# Side-chain swaps in a minibinder against a bacterial DUF427 protein

The target was a bacterial DUF427 domain-containing protein, of which the sequence shown may be a single domain. Its site covered a short helix, neighboring strands and the loops around them, with a largely nonpolar middle and charged residues at the rim.

Target sequence: MINKTEPESVWDYPRPPRMEPTPRHLRIVHGGIVIAETSQSLRILETSHPPVYYIPQSDIAMKHIVPSAKRSSFCEWKGSADYWNIVINDAVVRDAAWSYPKPTGSFAALKDHLAFYASRVDECYVDGEKVQPQPGDFYGGWITSHVRGPFKGPPGTMGW

Starting minibinder, 65 residues: NMTRAELIRKMEIMIARSERKGDRIPAAVDNLKSMLARLKAGEQPSPDLFEILAEMALRYFSRPD

In silico complex, binder last:
């Protein structure tokens, strides 16, 4: 059990990944609009990665969310990903989020949840703390002071 | 080279299929319906918005071969 006052080491996270609910307050802002706000998200924990948060669609301003043409390769644990654009008025952020429409096994609860790349929106917050995006264009982990690296993403960490 | 009329037609078919199959998040389908209604009302979307909608529609109807 991780104590609230101690940072979690991402090197204590499991591989293969574990999913767990979190009561932490999340908030996403883009273009002056609150895109998402929740205290009932799921987070994915995997060795070397900061947590990836999945937000239930009921807590997302879905009127700003448009399906993307992008599709990913199959993930053994979660299935194939769908990608989403953010549209505010006519302004577009391509591929800002992803989801797993048919998650399998222990990841079944991810259905109807979206995860967001912190690097592609203006601001993301965990418990009021501004998120630093995980380095690397491919990764969607959210770095805050409650987690401790070193984090996979920079050059030379591909094998981590 | 998709025209607005072609986009409207494709979005109508895509939305109807998605509702029948239940293969998309319902709130996302409702958003697409709203965008379709705006197109049918004659609103001219920005080039970026038109492009993402056209790409979405073309991918939906593509077959990998």
């Amino acid at each position: 059990m991780i104590n609230k006052t101690e940072p979690e080491s991402v090197w204590d996270y499991p591989r293969p990944p574990r999913m767990e609910p979190t009561p932490r307050h999340l908030r996403i802002v883009h273009g002056g609009i609150v895109i998402a706000e929740t205290s009932q998200s799921l987070r994915i924990l995997e060795t070397s990665h900061p947590p990836v948060y999945y937000i239930p669609q009921s807590d997302i301003a879905m009127k700003h969310i448009v399906p993307s043409a992008k599709r990913s390769s199959f993930c053994e644990w979660k299935g194939s990903a769908d990608y989403w654009n953010i549209v505010i008025n006519d302004a577009v952020v391509r591929d800002a989020a992803w989801s797993y429409p048919k998650p399998t096994g222990s990841f079944a609860a991810l259905k109807d949840h979206l995860a967001f790349y912190a690097s592609r929106v203006d601001e993301c917050y965990v418990d009021g703390e501004k998120v630093q995006p995980q380095p690397g264009d491919f990764y969607g982990g959210w770095i805050t002071s409650h987690v401790r690296g070193p984090f996979k993403g920079p050059p030379g960490t591909m094998g981590w | 080279n998709m025209t607005r009329a072609e986009l409207i037609r494709k979005m109508e078919i895509m939305i109807a299929r998605s509702e029948r199959k239940g293969d998309r998040i319902p709130a996302a389908v409702d958003n697409l319906k709203s965008m379709l209604a705006r197109l049918k009302a004659g609103e001219q979307p920005s080039p970026d918005l038109f492009e993402i909608l056209a790409e979405m529609a073309l991918r939906y109807f593509s077959r990998p071969d």

The binder met this surface with its second and third helices and the loops leading into them. Each step tested a swap against the reference, meaning the best design up to that point. All structures and effects here came from computation, and none was measured experimentally.

## Step 1: D48S

With D48S in place, the binder was predicted to bind about as well as before. Binder Asp48, in helix 3, rested against target Val92, and serine kept that contact, which suggested that the carboxylate contributed little. Farther away, binder Ile25 lost touch with target Gln57 and Trp84, and binder Ala27 with target Met62, at no evident cost. The starting design remained the reference.

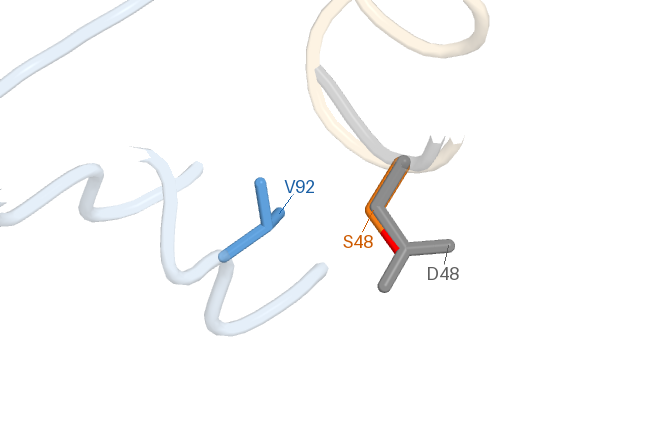
D48S beside target Val92, with the old side chain gray, the new one orange and target residues blue. Dashes in these pictures mark polar contacts in a single prediction; some don't hold up in repeat predictions, and the text doesn't count them.

## Step 2: M56F

M56F, in the binder's third helix, favored binding in the model. Methionine had touched target Pro67, while phenylalanine reached both Pro67 and Ser68. Binder Ala28 also came into contact with that proline. Aromatic rings often sit well against proline rings, so the broader, stiffer side chain probably covered this patch better. M56F was carried forward.

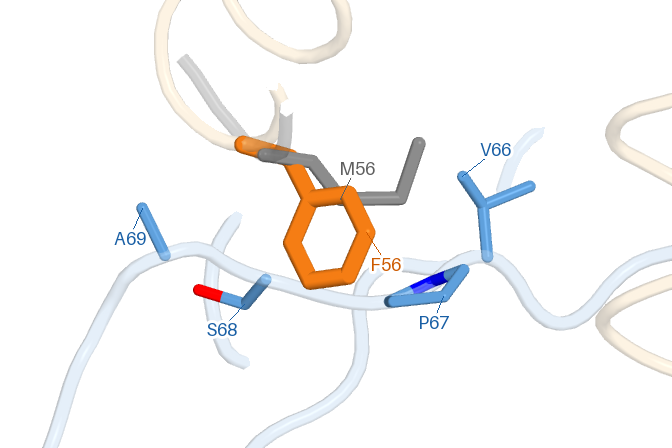
M56F with target Val66, Pro67, Ser68 and Ala69.

## Step 3: P45K

For P45K, the model returned severely impaired binding. Binder Pro45, in the loop between helices 2 and 3, had only grazed target Asp90. A lysine near an aspartate might have looked attractive, but the variant could not be placed reliably on the target, leaving no new contacts to interpret. The loop may have needed a nonpolar residue here. The swap was dropped.

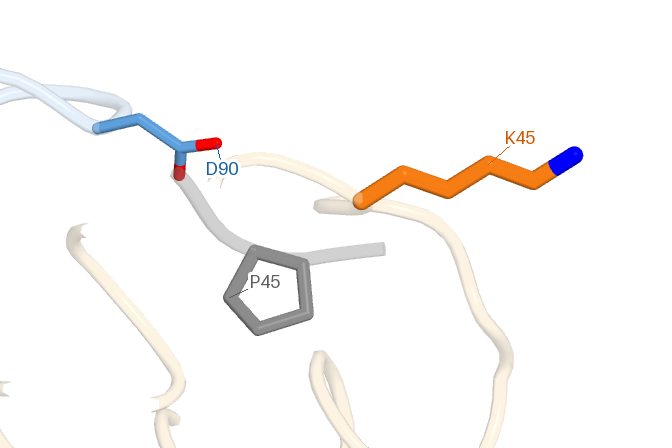
P45K laid onto the earlier design's pose, near target Asp90.

## Step 4: I25P

Introducing I25P decreased the binder's predicted affinity. From the loop before helix 2, binder Ile25 had lain against target Gln57, Met62 and Trp84. Proline reached only Gln57, and binder Ala28 also slipped off target Pro67. Proline's shorter reach and constrained backbone probably left this nonpolar patch less well covered. The reference kept isoleucine.

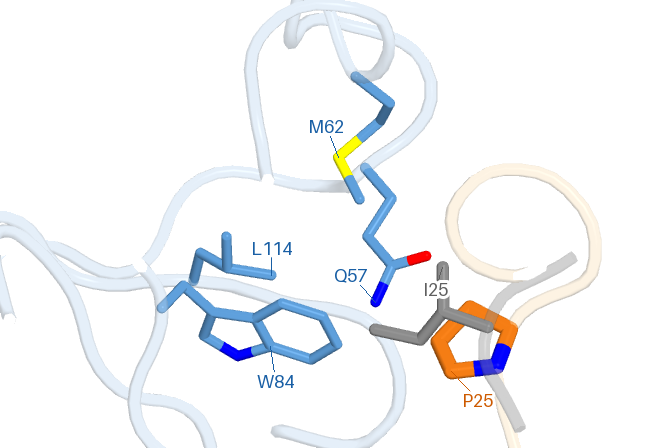
I25P with target Gln57, Met62, Trp84 and Leu114.

## Step 5: R59E

Against the reference, R59E won on predicted binding. Binder Arg59, in helix 3, had touched target Ala69 and Arg71, putting positive charge next to positive charge. Glutamate preserved those contacts and formed a salt bridge with target Arg71. The gain could have come from relieving the repulsion, adding the attraction, or both, and this step alone could not separate them. R59E joined M56F in the reference.

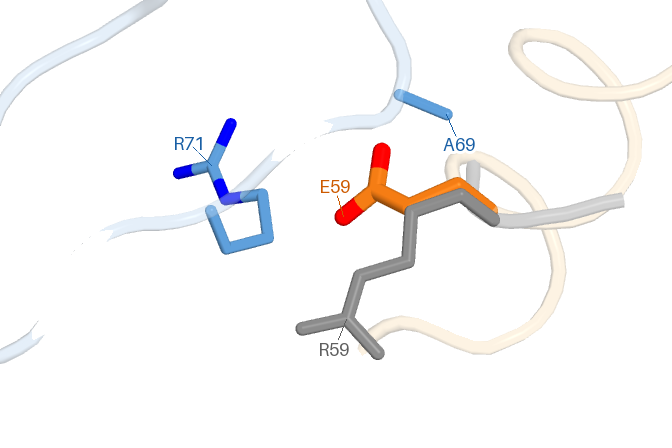
R59E beside target Ala69 and Arg71.

## Step 6: R38K

With R38K, the binder was expected to hold the target about equally well. Binder Arg38, in helix 2, had formed a salt bridge with target Asp90, whereas lysine found no lasting partner. Binder Ser46 settled against that aspartate as binder Leu49 left it, and binder Ile52 reached target Val66. Either the bridge was worth little or the new contacts made up for it. Arginine stayed.

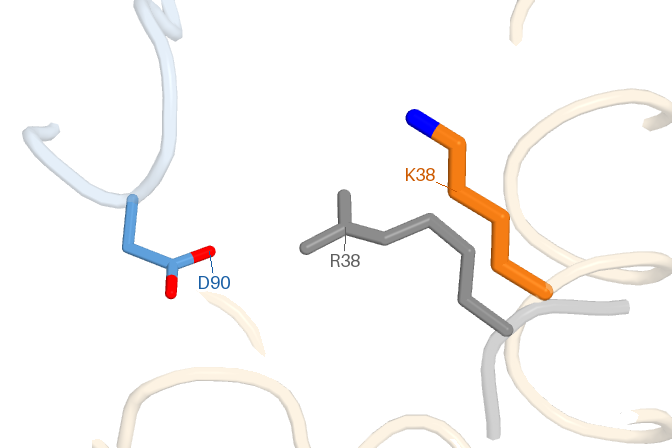
R38K near target Asp90.

## Step 7: I25T

I25T, in the loop before helix 2, disfavored binding in the model. In the current reference, binder Ile25 leaned on target Trp84. Threonine gave that up to touch target Gln57 and hydrogen-bond with it. A surface hydrogen bond competes with water, and this one apparently did not repay the lost hydrophobic contact. Like proline, threonine had let go of the tryptophan, and it too was discarded.

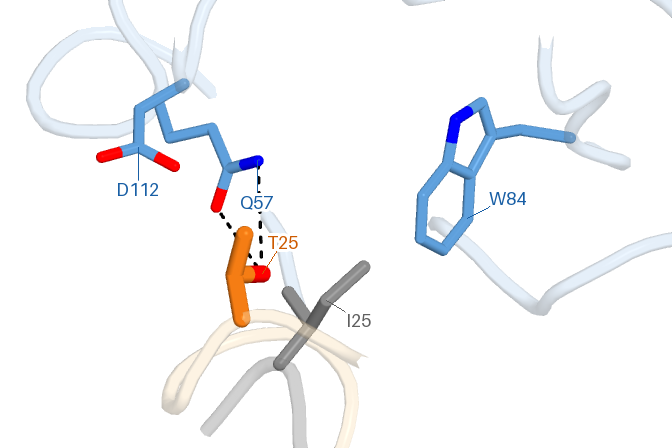
I25T with target Gln57, Trp84 and Asp112.

## Step 8: I52M

The computed result for I52M was impaired binding. Binder Ile52, in helix 3, had sat against target Asn85, Val92 and Arg94. Methionine kept Asn85 and Val92 and added target Val66 and Val87, but left Arg94. That arginine also lost its salt bridge to binder Glu51 and gained one to binder Asp48. Despite methionine's wider reach, the compact, branched isoleucine seemed to fit the strand surface better, and it was retained.

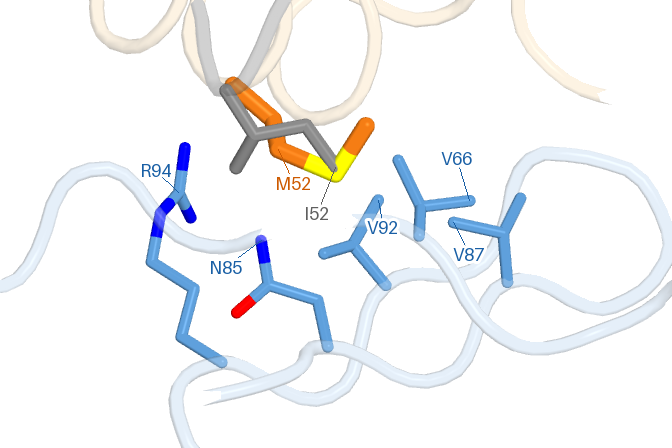
I52M among target Val66, Asn85, Val87, Val92 and Arg94.

## Step 9: L53Q

Compared with the reference, L53Q roughly tied on predicted binding. Binder Leu53, in helix 3, only brushed target Val66, and glutamine did likewise. Binder Leu49 picked up target Val92, while binder Met35 lost target Val87. Position 53 appeared peripheral enough to accept a polar side chain. The reference did not change.

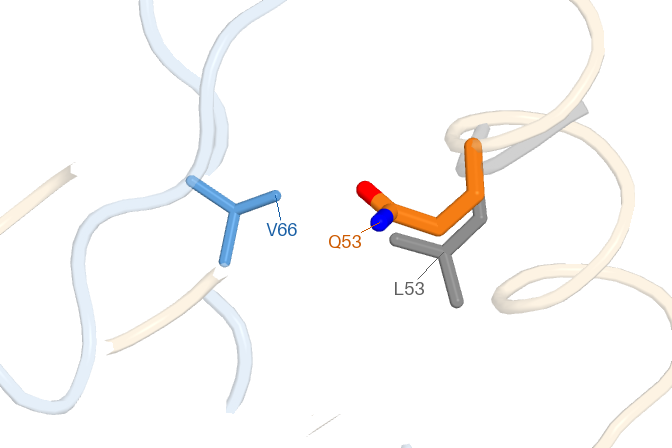
L53Q near target Val66.

## Step 10: P45L

With P45L in place, the binder was predicted to bind better. Leucine, like proline, made only glancing contact with target Asp90 from the loop. The other change brought binder Glu43 near that same aspartate, an unfavorable pairing of charges, so the contacts did not explain the gain. A freer backbone combined with a nonpolar side chain may have suited the loop. The reference became P45L+M56F+R59E.

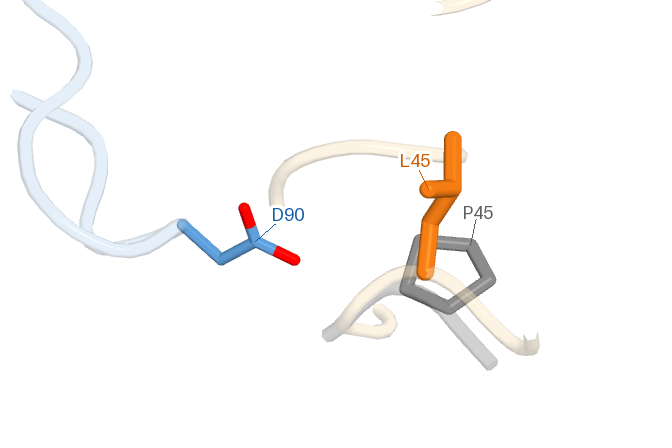
P45L near target Asp90.

## Step 11: I52D

I52D, in helix 3, strongly disfavored binding in the model. Isoleucine had been nestled among target Asn85, Val92 and Arg94, and with aspartate no trustworthy bound arrangement emerged. Although the arginine offered a possible partner, burying a carboxylate against a valine-rich surface would probably have cost too much in lost hydration and nonpolar contact. Binder Ile52 stayed.

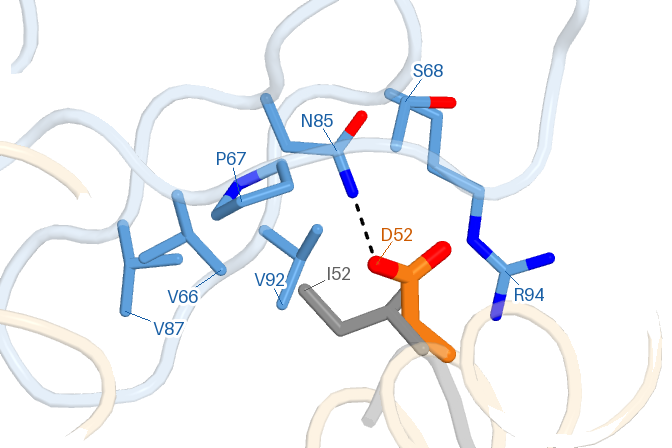
I52D with target Val66, Pro67, Ser68, Asn85, Val87, Val92 and Arg94.

## Step 12: D48M

For D48M, the model gave greatly impaired binding. Methionine touched target Val92 from helix 3, just as aspartate had. Elsewhere, binder Ile25 lost target Gln57, and binder Leu49 and Glu43 both drew away from target Asp90. These shifts did not readily explain so large a drop. Since serine had been tolerated, a small polar residue may have been preferred near the start of this helix. The swap was set aside.

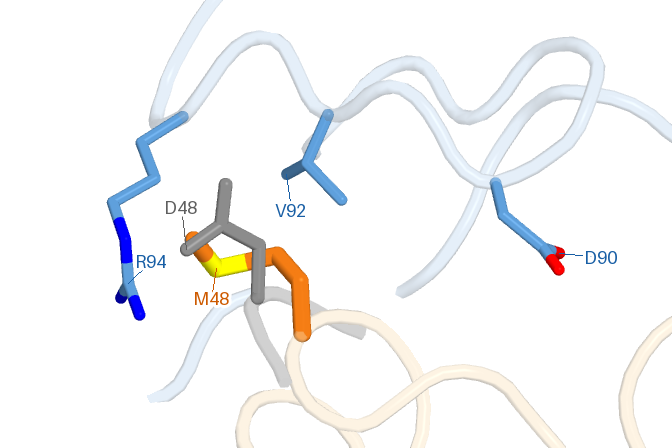
D48M with target Asp90, Val92 and Arg94.

## Step 13: L49I

Introducing L49I lowered the computed affinity. Binder Leu49, in helix 3, had spanned target Val87 and Asp90, but isoleucine held only the valine. Binder Arg38 lost its salt bridge to that aspartate, and binder Asn31 lost its hydrogen bond to the backbone of target Met62.

New contacts from binder Ser46 to target Asp90 and from binder Ile52 to target Val66 did not compensate, nor did binder Glu43 moving away from the aspartate. Branching closer to the backbone may have altered how the helices sat. Leucine was kept.

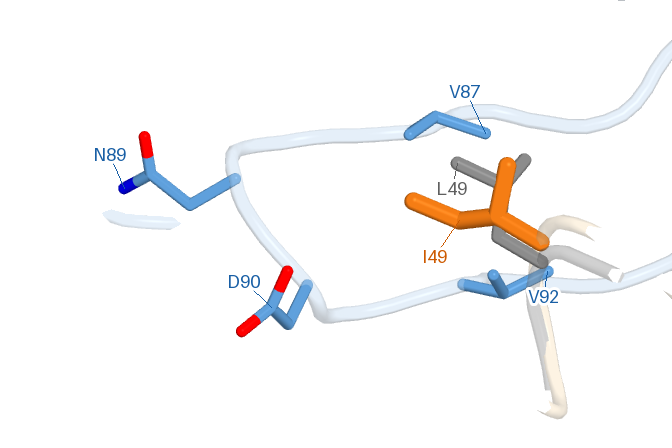
L49I with target Val87, Asn89, Asp90 and Val92.

## Step 14: R24V

Against the reference, R24V won on predicted binding by a wide margin. Binder Arg24, in the loop before helix 2, had made no consistent contact with the target. Valine lay against target Trp84, whose broad ring is a natural partner for a small hydrophobic group. That contact may have helped, as may the removal of a long, charged side chain from the loop. R24V was carried forward.

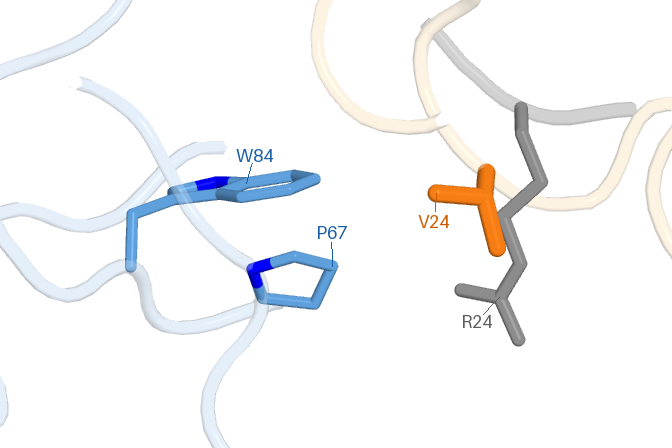
R24V beside target Pro67 and Trp84.

## Step 15: L53H

With L53H, the binder's expected binding stayed about the same. Histidine made fuller contact from helix 3 with target Val66, which leucine had only skimmed. However, binder Met35 lost that valine, binder Val24 left target Trp84, and binder Ser46 lost its hydrogen bond to the backbone of target Asp90. As with glutamine, the position seemed tolerant without offering a gain. The reference kept leucine.

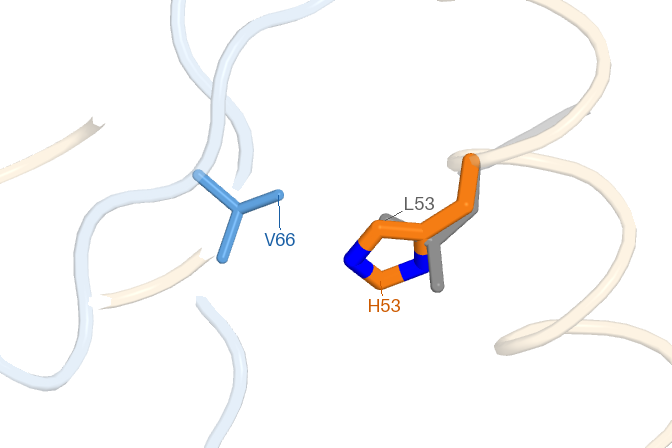
L53H beside target Val66.

## Step 16: M35Y

M35Y, in helix 2, had a roughly neutral influence on modelled binding. Methionine had covered target Val66 and Val87, while tyrosine touched only Val66, its ring perhaps supplying comparable nonpolar surface. Binder Val24 again parted from target Trp84 without a clear penalty, which cautioned against crediting that contact with the whole gain from R24V. Methionine remained.

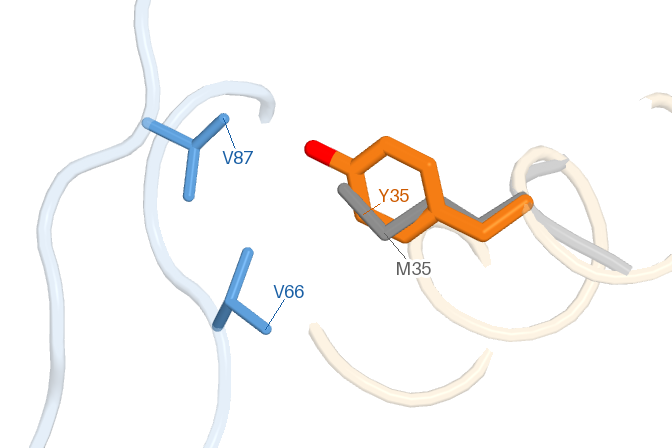
M35Y with target Val66 and Val87.

## Step 17: E59Q

The prediction for E59Q was essentially unaltered binding. Glutamine kept the contact from helix 3 to target Ala69, but no longer touched target Arg71 or formed a salt bridge with it. Because a neutral residue did about as well as an acidic one, the benefit of R59E had probably come mostly from removing the repulsion between arginines. Glutamate stayed in the reference.

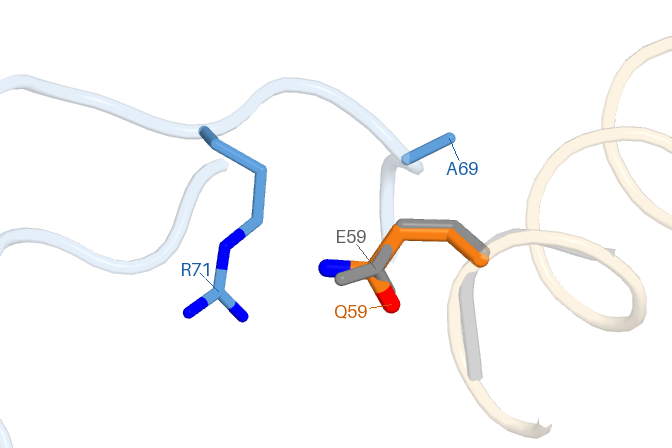
E59Q beside target Ala69 and Arg71.

## Step 18: L45N

Introducing L45N sharply decreased the predicted affinity. Asparagine, like leucine, scarcely reached target Asp90. In the loop before helix 2, binder Val24 lost target Trp84, and binder Ile25 lost target Gln57 and Met62. With lysine and asparagine both faring badly, position 45 appeared to need a nonpolar side chain, perhaps to support the binder's own shape. The swap was rejected.

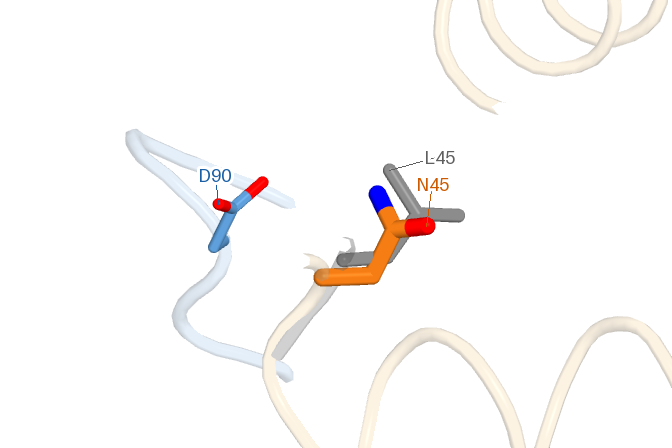
L45N near target Asp90.

## The overall best design

The best design in the series was the reference from step 14, carrying R24V+P45L+M56F+R59E. It ranked far above the start in predicted binding, and its interface was modelled with confidence.

Final sequence: NMTRAELIRKMEIMIARSERKGDVIPAAVDNLKSMLARLKAGEQLSPDLFEILAEFALEYFSRPD

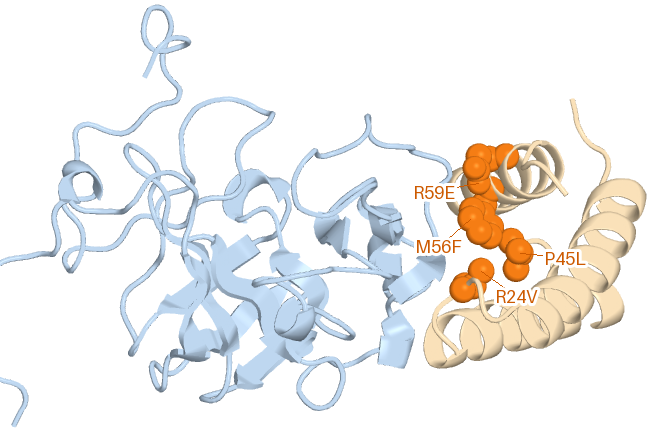
The whole final complex, with the target pale blue, the binder pale orange and the side chains that differ from the start as orange spheres.

## What this target wanted from a binder

The predictions favored well-fitted nonpolar side chains across the site: binder Val24 and Ile25 near target Trp84, binder Phe56 over target Pro67, and binder Leu49 and Ile52 on the strands bearing target Val87 and Val92. Shape mattered, since even isoleucine at 49 or methionine at 52 lost ground. Binder Asn31 hydrogen-bonded to the target backbone, and binder Glu51 and Glu55 paired with target Arg94, though none of these was varied.

At the rim, the models preferred glutamate or glutamine at binder position 59, facing target Arg71, along with a small polar residue at 48 and leucine at 45, despite its minimal target contact. Binder positions 35, 38 and 53 tolerated the swaps tried. The binder choices that the predictions argued against were arginine at 24 or 59, proline or threonine at 25, and especially lysine or asparagine at 45, methionine at 48 and aspartate at 52.